# Changing a nanobody against tyrosine-protein kinase CpsD

Target, tyrosine-protein kinase CpsD: MAKNNKRGTETKPVSLITLIDKSSPISEQYRTIRTNIQFASTVDHEIKTIVVTSSGAGEGKSTTAANLAVVFANAGQRVLLVDADLRKPTVHKTFHLQNNVGFSNLLSTKETMSNVIQASVVPNLSLLTSGPKPPNPSELLSTARMDQLIRELRGAFDLVIFDMPPIVQVTDAQIMASKVDGTMLVVREDVSSKDAVVKAQKLLQMVNANILGAIYHGTKNAVDQGYYYYGS

Starting nanobody, numbered sequentially along its chain: QVQLQESGGGLVQAGGSLRLSCAASGSISSVNAFGWYRQAPGKLRELVAAINRNGFTVYADSVKGRFTISRDNAKNTVYLQMNSLKAEDTAVYYCNAQLLVRGVQENYWGQGTQVTVSS

Here is the predicted structure of the unmutated complex.
Amino acid sequence: MAKNNKRGTETKPVSLITLIDKSSPISEQYRTIRTNIQFASTVDHEIKTIVVTSSGAGEGKSTTAANLAVVFANAGQRVLLVDADLRKPTVHKTFHLQNNVGFSNLLSTKETMSNVIQASVVPNLSLLTSGPKPPNPSELLSTARMDQLIRELRGAFDLVIFDMPPIVQVTDAQIMASKVDGTMLVVREDVSSKDAVVKAQKLLQMVNANILGAIYHGTKNAVDQGYYYYGS
Amino acid sequence: QVQLQESGGGLVQAGGSLRLSCAASGSISSVNAFGWYRQAPGKLRELVAAINRNGFTVYADSVKGRFTISRDNAKNTVYLQMNSLKAEDTAVYYCNAQLLVRGVQENYWGQGTQVTVSS
Repeated sequence: MAKNNKRGTETKPVSLITLIDKSSPISEQYRTIRTNIQFASTVDHEIKTIVVTSSGAGEGKSTTAANLAVVFANAGQRVLLVDADLRKPTVHKTFHLQNNVGFSNLLSTKETMSNVIQASVVPNLSLLTSGPKPPNPSELLSTARMDQLIRELRGAFDLVIFDMPPIVQVTDAQIMASKVDGTMLVVREDVSSKDAVVKAQKLLQMVNANILGAIYHGTKNAVDQGYYYYGS
Repeated sequence: QVQLQESGGGLVQAGGSLRLSCAASGSISSVNAFGWYRQAPGKLRELVAAINRNGFTVYADSVKGRFTISRDNAKNTVYLQMNSLKAEDTAVYYCNAQLLVRGVQENYWGQGTQVTVSS
């Protein structure tokens, strides 16, 4: 039972190309990104928590986050995908899940992980949907409760991926980037504003975020879409 | 703890149909999601179809329109109706079940059932 956007302003599900067409060139590119992230993870600097954000809206960060989660899960890791875009959530639509409780409830109430984390149709991939939209998203992310939750999630999963709003629009991604092991920046390849990308890099540098790389996403008019890891 | 038993595989002519079933048993209250995967010799295991407990389905592009996944929640059983079979559908088909245990998704696999499509 597919659920379409009821109004023109609601978010839409993202494409899970890595699930429905494992052999596609795009799916192979996501597996290459996985390998690069695994090489960045060392015994002394393990990468278990990752923020995925973008320089601007509509640049493919939610698609990237979901497909990265699938390829890591396919490799046998216990993966949690967290919809931390509390402003424009997509995960519950992509996986057709209830969103009555979720991430926002873990931060703002006494709700527990076992009550809000949901199974997906993908083996090894668990989901934490956004929950109801809170009035103060960035304030919730700044709390000691968020720090405690990150520690709990690191204990329960091999990899946690946070799908975040664009870093140049709100502070949410910058706050989370200061708390996690690594950050991936998604950029739309032929529409990128150089100023927005530079600003995103500066915002991440201000909090000493570990920038794992950038993923360039082609426009939807492009015949060949590609992703590539870009390290400093 | 949880056991999965596939049935319904076999030899079938191209253009024919088969119906696979997979029953989950053991100490379970409900299965959160079922999936059918397949693996041909020398190839990677790939998704065929999956279904969550709300009835949402996902299909691999290669089988869309030909295969139908369904489930019976009371029996903890998943089905795969395979129509218009082609030689490239020949593979071992594996049932997968996803359960949530204290907030962590656990997955279970069946032993597999062979489907062979002859011309």

All structures and binding outcomes described here were predicted by a model, and none was measured in an experiment.

## 1. Ala50Arg, Asn52Arg and Gln105Asp

Ala50Arg, Asn52Arg and Gln105Asp made the starting nanobody far less likely to bind, by the model. Its Ala50 had rested against target Val121, Asn52 had hydrogen-bonded to the backbone of target His96, and Gln105 to that of target Ser120, Val122 and Leu125. The variant could not be placed reliably. The arginines may have been too bulky, and aspartate is shorter than glutamine and lacks its hydrogen-bond donor.

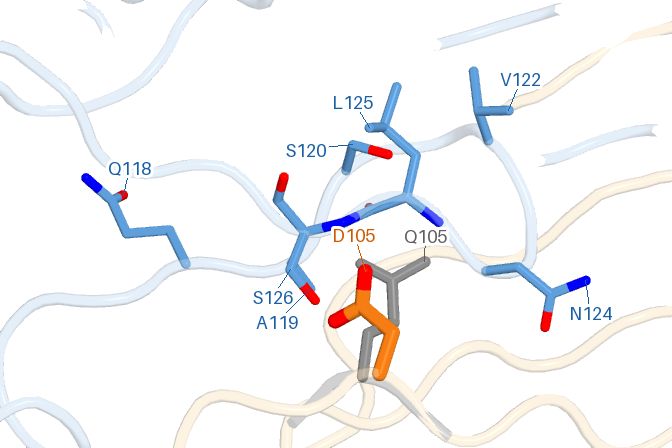
Gln105Asp, overlaid on the earlier pose near target Ser120, Val122 and Leu125, with the old side chain gray, the new one orange and target residues blue. Here and below, any dashes link polar atoms that lie close in one sampled model; the text counts only contacts that most of the models share.

## 2. Asn32Ile, Ala33Thr and Val58Ile

Predicted affinity fell sharply when the starting design received Asn32Ile, Ala33Thr and Val58Ile. The original residues had touched target Ala119, Val121 and Leu19, respectively, and no dependable complex emerged without them. All the replacements branch close to the backbone, so they may have fitted awkwardly into snug spaces.

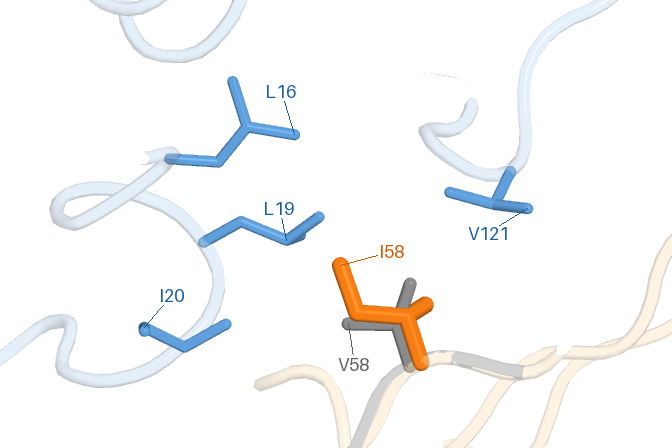
Val58Ile beside target Leu16, Leu19, Ile20 and Val121.

## 3. Asn52Tyr, Asn96Tyr and Gly103Ser

Asn52Tyr, Asn96Tyr and Gly103Ser were computed to be strongly unfavorable, leaving the start as the running best. Binder Tyr52 lost the asparagine's backbone bond to target His96 and only grazed the surface. In CDR3, two formerly marginal positions gained contacts: Tyr96 lay against target Val121 to Pro123, and Ser103 bonded to the backbone of target Ser114. However, binder Gln105 let go of target Ala119 and Ser120, suggesting that the new contacts displaced useful ones.

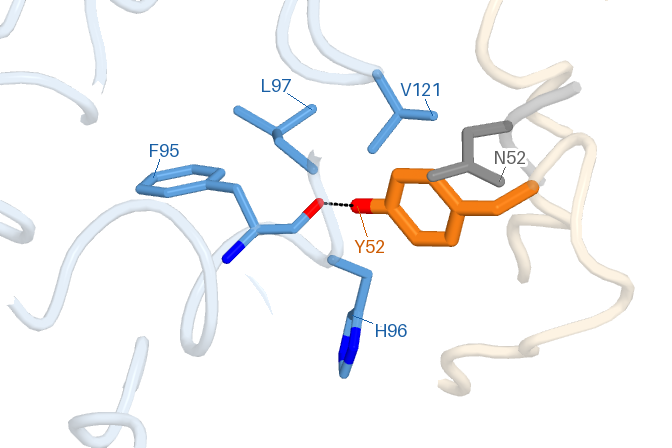
Asn52Tyr with target Phe95, His96, Leu97 and Val121.

## 4. Phe56Trp and Gly103Leu

With Phe56Trp and Gly103Leu, predicted affinity increased, and this design became the running best. In CDR2, Trp56 kept the phenylalanine's contacts with target Phe95 and His96, reached Val121, and hydrogen-bonded to His96, which a phenyl ring cannot do in the same way. In CDR3, Leu103 settled against target Met113 and Ser114, where glycine had offered almost no contact. Either change, or both, may have helped by burying more nonpolar surface.

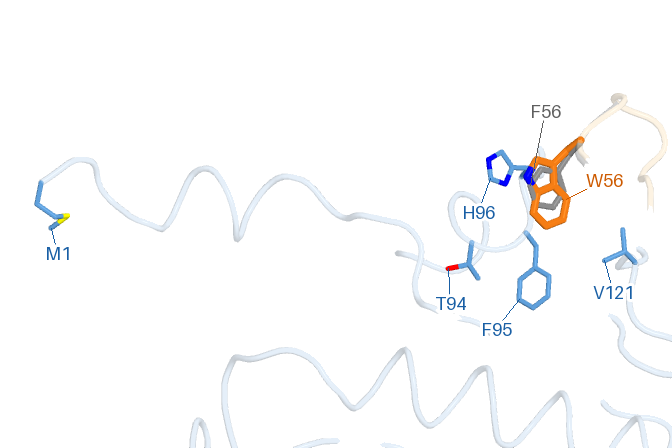
Phe56Trp among target Thr94, Phe95, His96 and Val121.

## 5. Asn32Tyr, Val58Tyr and Leu103Tyr

Adding Asn32Tyr, Val58Tyr and Leu103Tyr to design 4 was predicted to be very harmful. Binder Tyr32 still met target Ala119, and Tyr103 extended the leucine's patch to target Ile117, Ala156 and Phe157. But Tyr58 only brushed target Leu19, where valine had fitted closely, and binder Asp61 lost its backbone bond to target Ile20. The large ring at 58 may have pushed that edge of the interface apart.

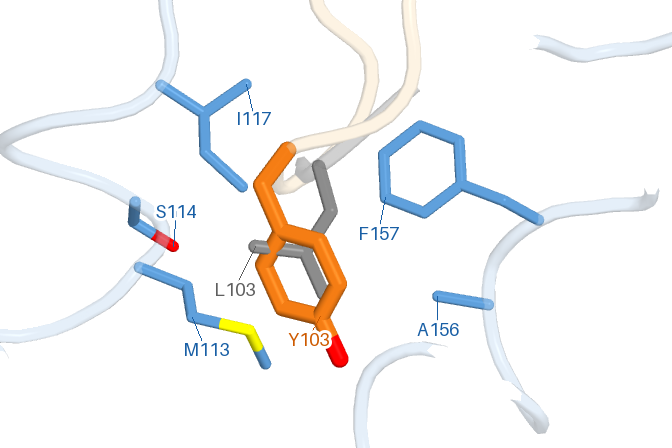
Leu103Tyr with target Met113, Ser114, Ile117, Ala156 and Phe157.

## 6. Ala33Met and Gln98Val

Ala33Met with Gln98Val left the nanobody much less likely to bind, by the model. Binder Ala33 had originally sat against target Val121, and Gln98 against target Pro123. The new arrangement was too uncertain to read, but methionine may have lacked room, while valine gave up glutamine's reach and polar tip.

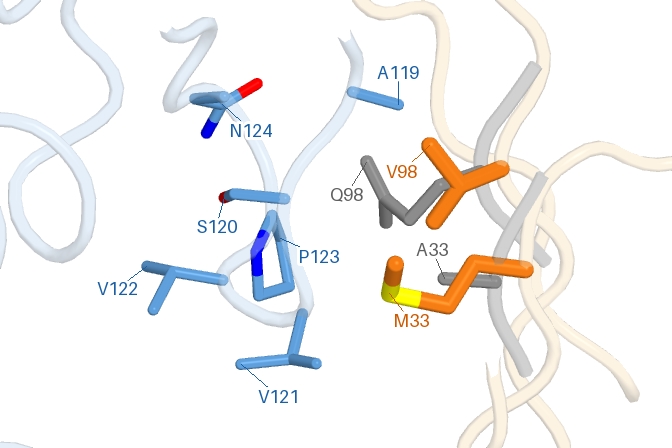
Ala33Met and Gln98Val along the target loop from Ala119 to Asn124.

## 7. Asn32Trp, Ile51Leu and Trp56Asn

A large decrease in predicted affinity followed Asn32Trp, Ile51Leu and Trp56Asn. Binder Asn32 had contacted target Ala119, Ile51 had scarcely reached target Val121, and Trp56 had covered target Phe95, His96 and Val121. The model found no convincing placement. Losing the broad ring at 56 is a plausible cause, though so is adding one at 32.

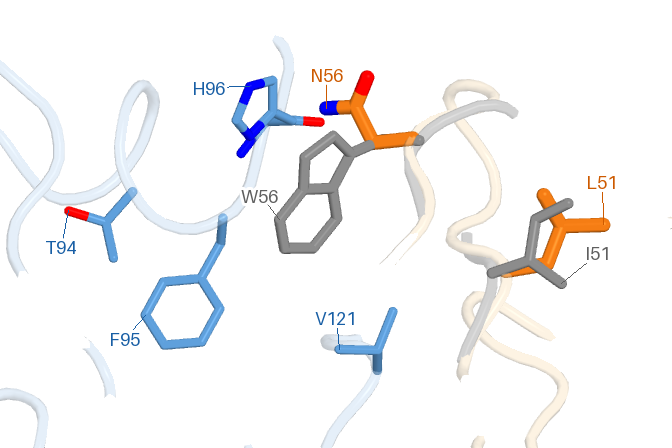
Trp56Asn and Ile51Leu, superimposed on the earlier pose, with target Phe95, His96 and Val121.

## 8. Ala50Pro and Tyr59Lys

The pair Ala50Pro and Tyr59Lys was computed to be unfavorable relative to design 4. Locally little moved: binder position 50 still touched target Val121, and 59 stayed at the fringe of target Ile20. Elsewhere, binder Val58 gained contact with Ile20, but Asp61 lost its hold on that residue and Tyr37 left target Pro123. Proline, which has no backbone NH, may have distorted the nanobody's strand.

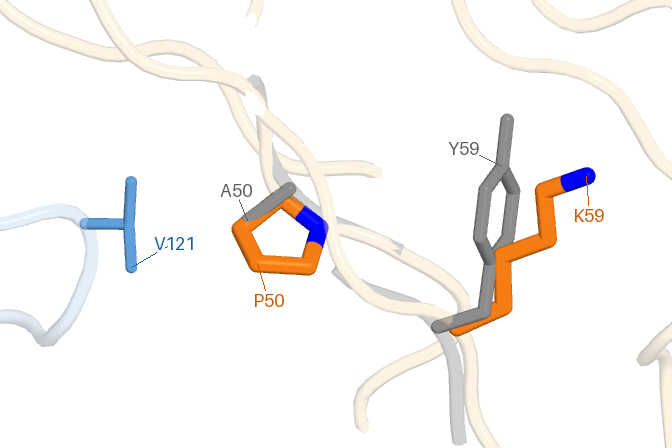
Ala50Pro and Tyr59Lys with target Val121.

## 9. Trp56Lys, Val58Pro and Leu103Gly

Together, Trp56Lys, Val58Pro and Leu103Gly were predicted to be severely harmful. They replaced the ring on target His96, the valine on target Leu19 and the leucine on target Met113. No trustworthy complex remained, probably because several separate patches were weakened at once.

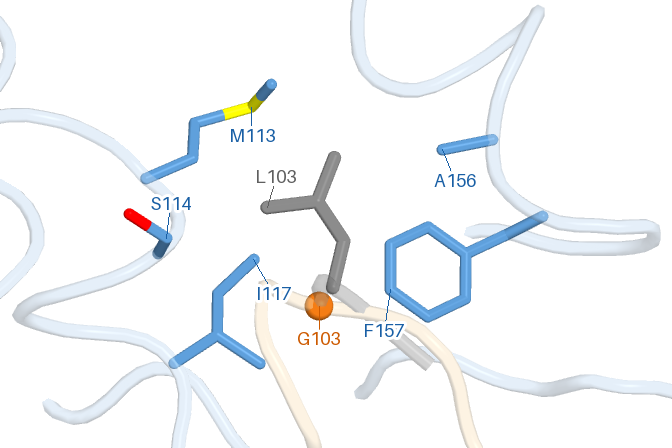
Leu103Gly, laid over the earlier pose, near target Met113, Ser114 and Phe157.

## 10. Ala50Ile, Asn54Gln and Val104Ala

By the model, a design with Ala50Ile, Asn54Gln and Val104Ala was far less likely to bind than design 4. Binder Ala50 had touched target Val121, Val104 had leaned on target Arg78, and Asn54 had skimmed target His96. With the new placement uncertain, crowding at 50 and lost contact at 104 are only possible explanations.

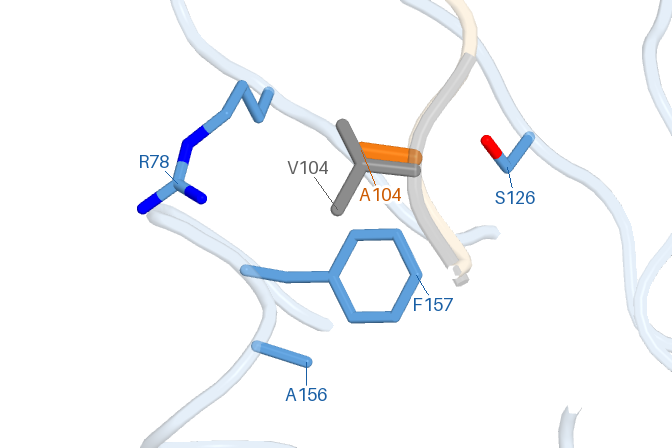
Val104Ala near target Arg78, Ser126, Ala156 and Phe157.

## 11. Asn32Asp, Asn52Leu and Glu106Leu

Asn32Asp, Asn52Leu and Glu106Leu were predicted to be helpful and joined Trp56 and Leu103 in the running best. Binder Leu52 traded the bond to target His96 for packing against target Ser120 and Val121. Binder Asn54 took over bonding to the His96 backbone, and Gln98 gained a bond to the Val121 backbone, although Trp56 left target Phe95. Asp32 stayed on target Ala119, and position 106 had no persistent contact before or after. Leucine suits a nonpolar neighbor like valine, but no single change could be credited.

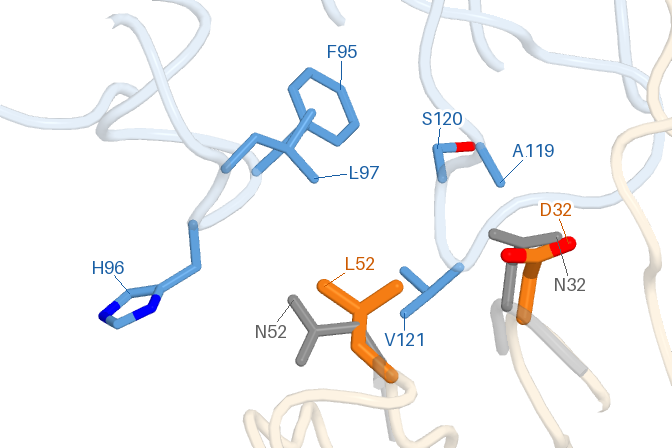
Asn52Leu and Asn32Asp with target His96, Ala119, Ser120 and Val121.

## 12. Asp32Met and Arg102Gln

Predicted affinity decreased when Asp32Met and Arg102Gln were made in design 11. Binder position 32 remained on target Ala119, and 102 remained barely within reach of target Ser114, so the local contacts did not explain the result. Farther away, binder Leu52 shifted from target Ser120 toward His96, and Trp56 lost target Val121.

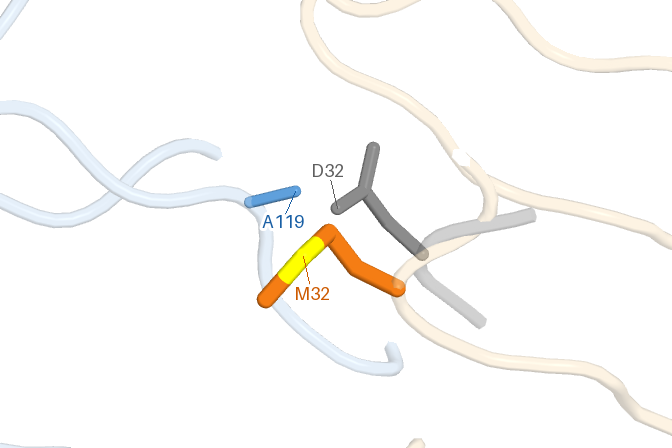
Asp32Met beside target Ala119.

## 13. Ala50Met, Gln105Thr and Asn107Tyr

The combination of Ala50Met, Gln105Thr and Asn107Tyr was computed to be highly unfavorable. Binder Gln105 had bonded to the backbone of target Ser120 and Val122, while Asn107 had touched target Pro123 and bonded to Asn124. The model could not settle on a complex. Threonine was perhaps too short and tyrosine too large to replace these amides, and methionine may have crowded target Val121.

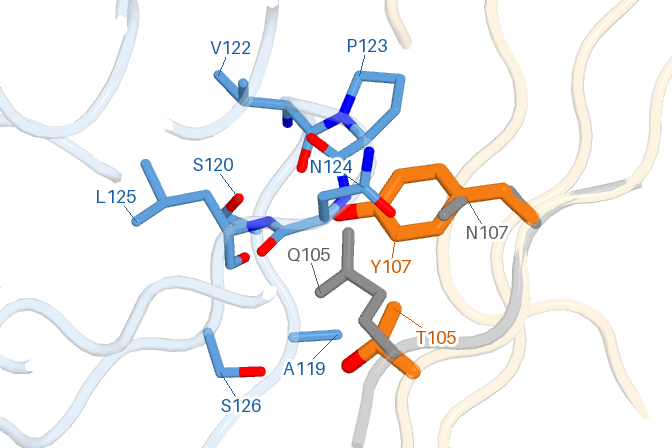
Gln105Thr and Asn107Tyr, overlaid on the earlier pose, with target Ser120, Val122, Pro123 and Asn124.

## 14. Leu52Asn and Tyr59Lys

Leu52Asn and Tyr59Lys were predicted to be harmless but brought no clear gain, so design 11 remained the running best. Binder Asn52 gave up the leucine's packing and reclaimed the bond to target His96 from Asn54, while Trp56 regained target Phe95. Lys59, like tyrosine, hardly met target Ile20. Position 52 thus seemed to accept either solution, and the tolerance of Lys59 pointed toward proline as the problem in design 8.

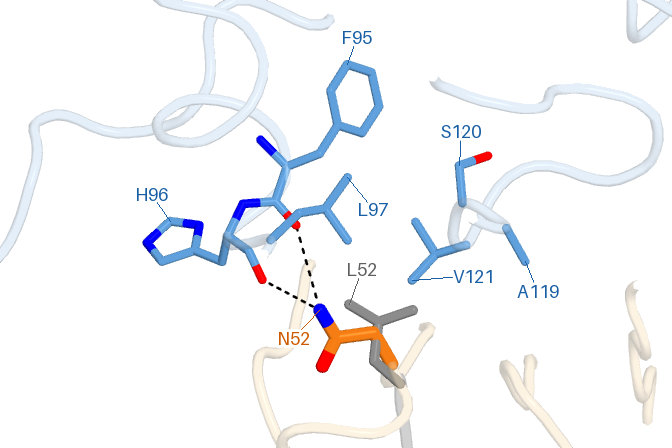
Leu52Asn with target Phe95, His96, Ser120 and Val121.

## 15. Leu100Tyr, Arg102His and Gln105Leu

After Leu100Tyr, Arg102His and Gln105Leu, predicted affinity dropped steeply. Binder Tyr100 exchanged target Gln118 for Ile117 and bonded to target Ser126, while position 102 stayed peripheral. Leu105 touched target Asn124 but lost the glutamine's backbone bonds to Ser120 and Val122. A hydrocarbon side chain cannot satisfy those polar groups, which probably contributed.

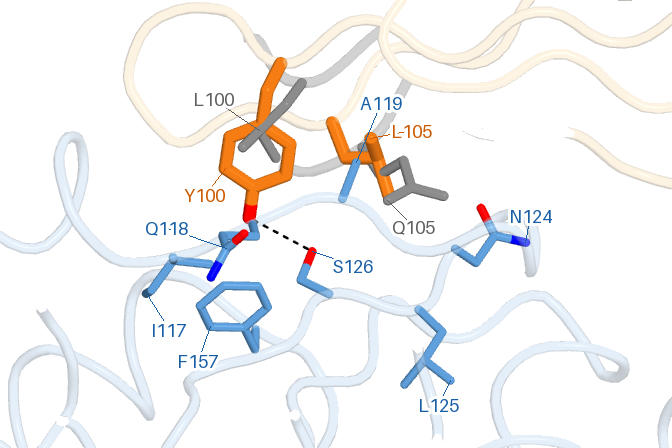
Gln105Leu and Leu100Tyr near target Ile117, Ala119, Asn124 and Ser126.

## 16. Asp32Leu, Leu100Tyr and Val104Gln

Asp32Leu, Leu100Tyr and Val104Gln made binding much less likely, by the model. Binder positions 32 and 104 kept only glancing contact with target Ala119 and Arg78, respectively, and Tyr100 again shifted from target Gln118 to Ile117. Binder Ala50 also left target Val121, and Asn107 lost its bond to target Asn124, suggesting a general loosening.

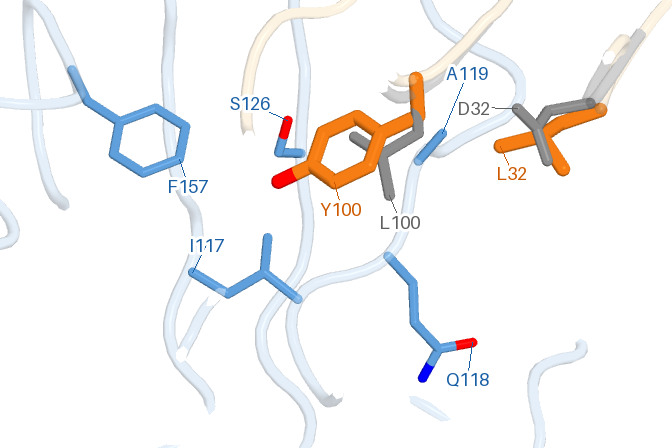
Leu100Tyr and Asp32Leu with target Ile117, Gln118 and Ala119.

## 17. Val58Phe, Gln98Glu and Leu100Arg

The model computed Val58Phe, Gln98Glu and Leu100Arg to be very unfavorable. Binder Phe58 kept target Leu19 but lost Val121, and Arg100 left target Gln118 and Ala119 to bond with the backbone of Ser114 and Ile117. Glu98 lost both the packing on target Pro123 and the bond to the Val121 backbone. Glutamate has glutamine's shape but is charged and lacks a donor, likely a poor match for this uncharged loop.

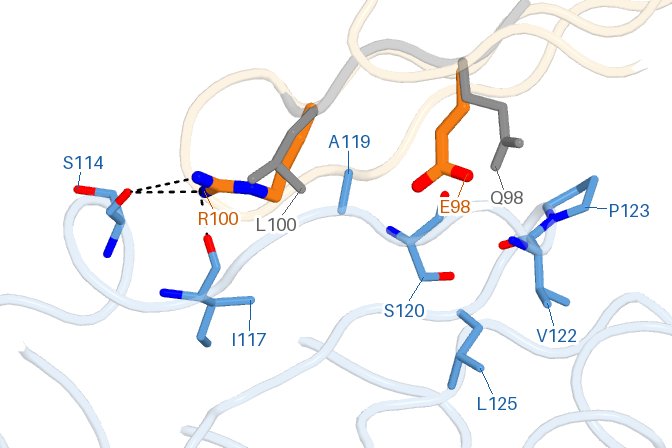
Gln98Glu and Leu100Arg with target Ser114, Ile117, Ala119 and Pro123.

## The final design and what the predictions favored

Design 11 was the best overall, with higher predicted affinity than the start. It carried Asn32Asp, Asn52Leu, Phe56Trp, Gly103Leu and Glu106Leu.

Final sequence: QVQLQESGGGLVQAGGSLRLSCAASGSISSVDAFGWYRQAPGKLRELVAAILRNGWTVYADSVKGRFTISRDNAKNTVYLQMNSLKAEDTAVYYCNAQLLVRLVQLNYWGQGTQVTVSS

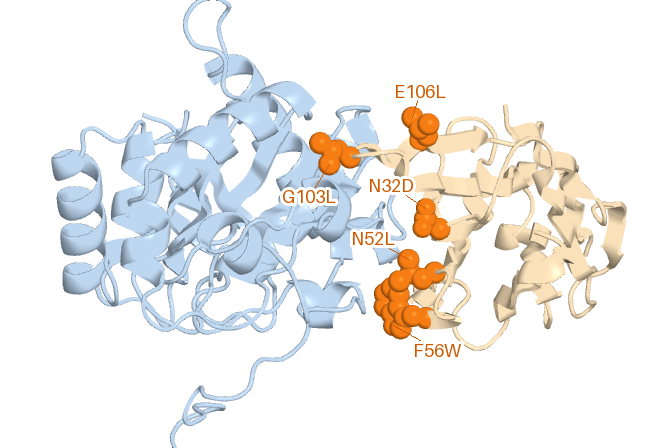
The final complex, with the target pale blue, the nanobody pale orange and the side chains that differ from the start as orange spheres.

The modelled interface centered on the target loop from Gln118 to Asn124, which offered nonpolar side chains and exposed backbone. Facing it, the predictions favored binder amides at 98, 105 and 107 for hydrogen bonds, small alanines at 33 and 50, leucine at 100, and aspartate or asparagine at 32. Either leucine or asparagine served at 52.

Around that center, they favored a broad Trp56 against target His96, Leu103 against target Met113, and compact valines at 58 and 104 against target Leu19 and Arg78. They disfavored designs that added bulk at binder positions 32, 33, 50, 58 or 100, put proline at 50 or 58, or replaced the CDR3 amides. Because changes always came in groups, these preferences are inferences. Overall, the predictions favored adding nonpolar contact at the edges while preserving the hydrogen bonds to the central loop.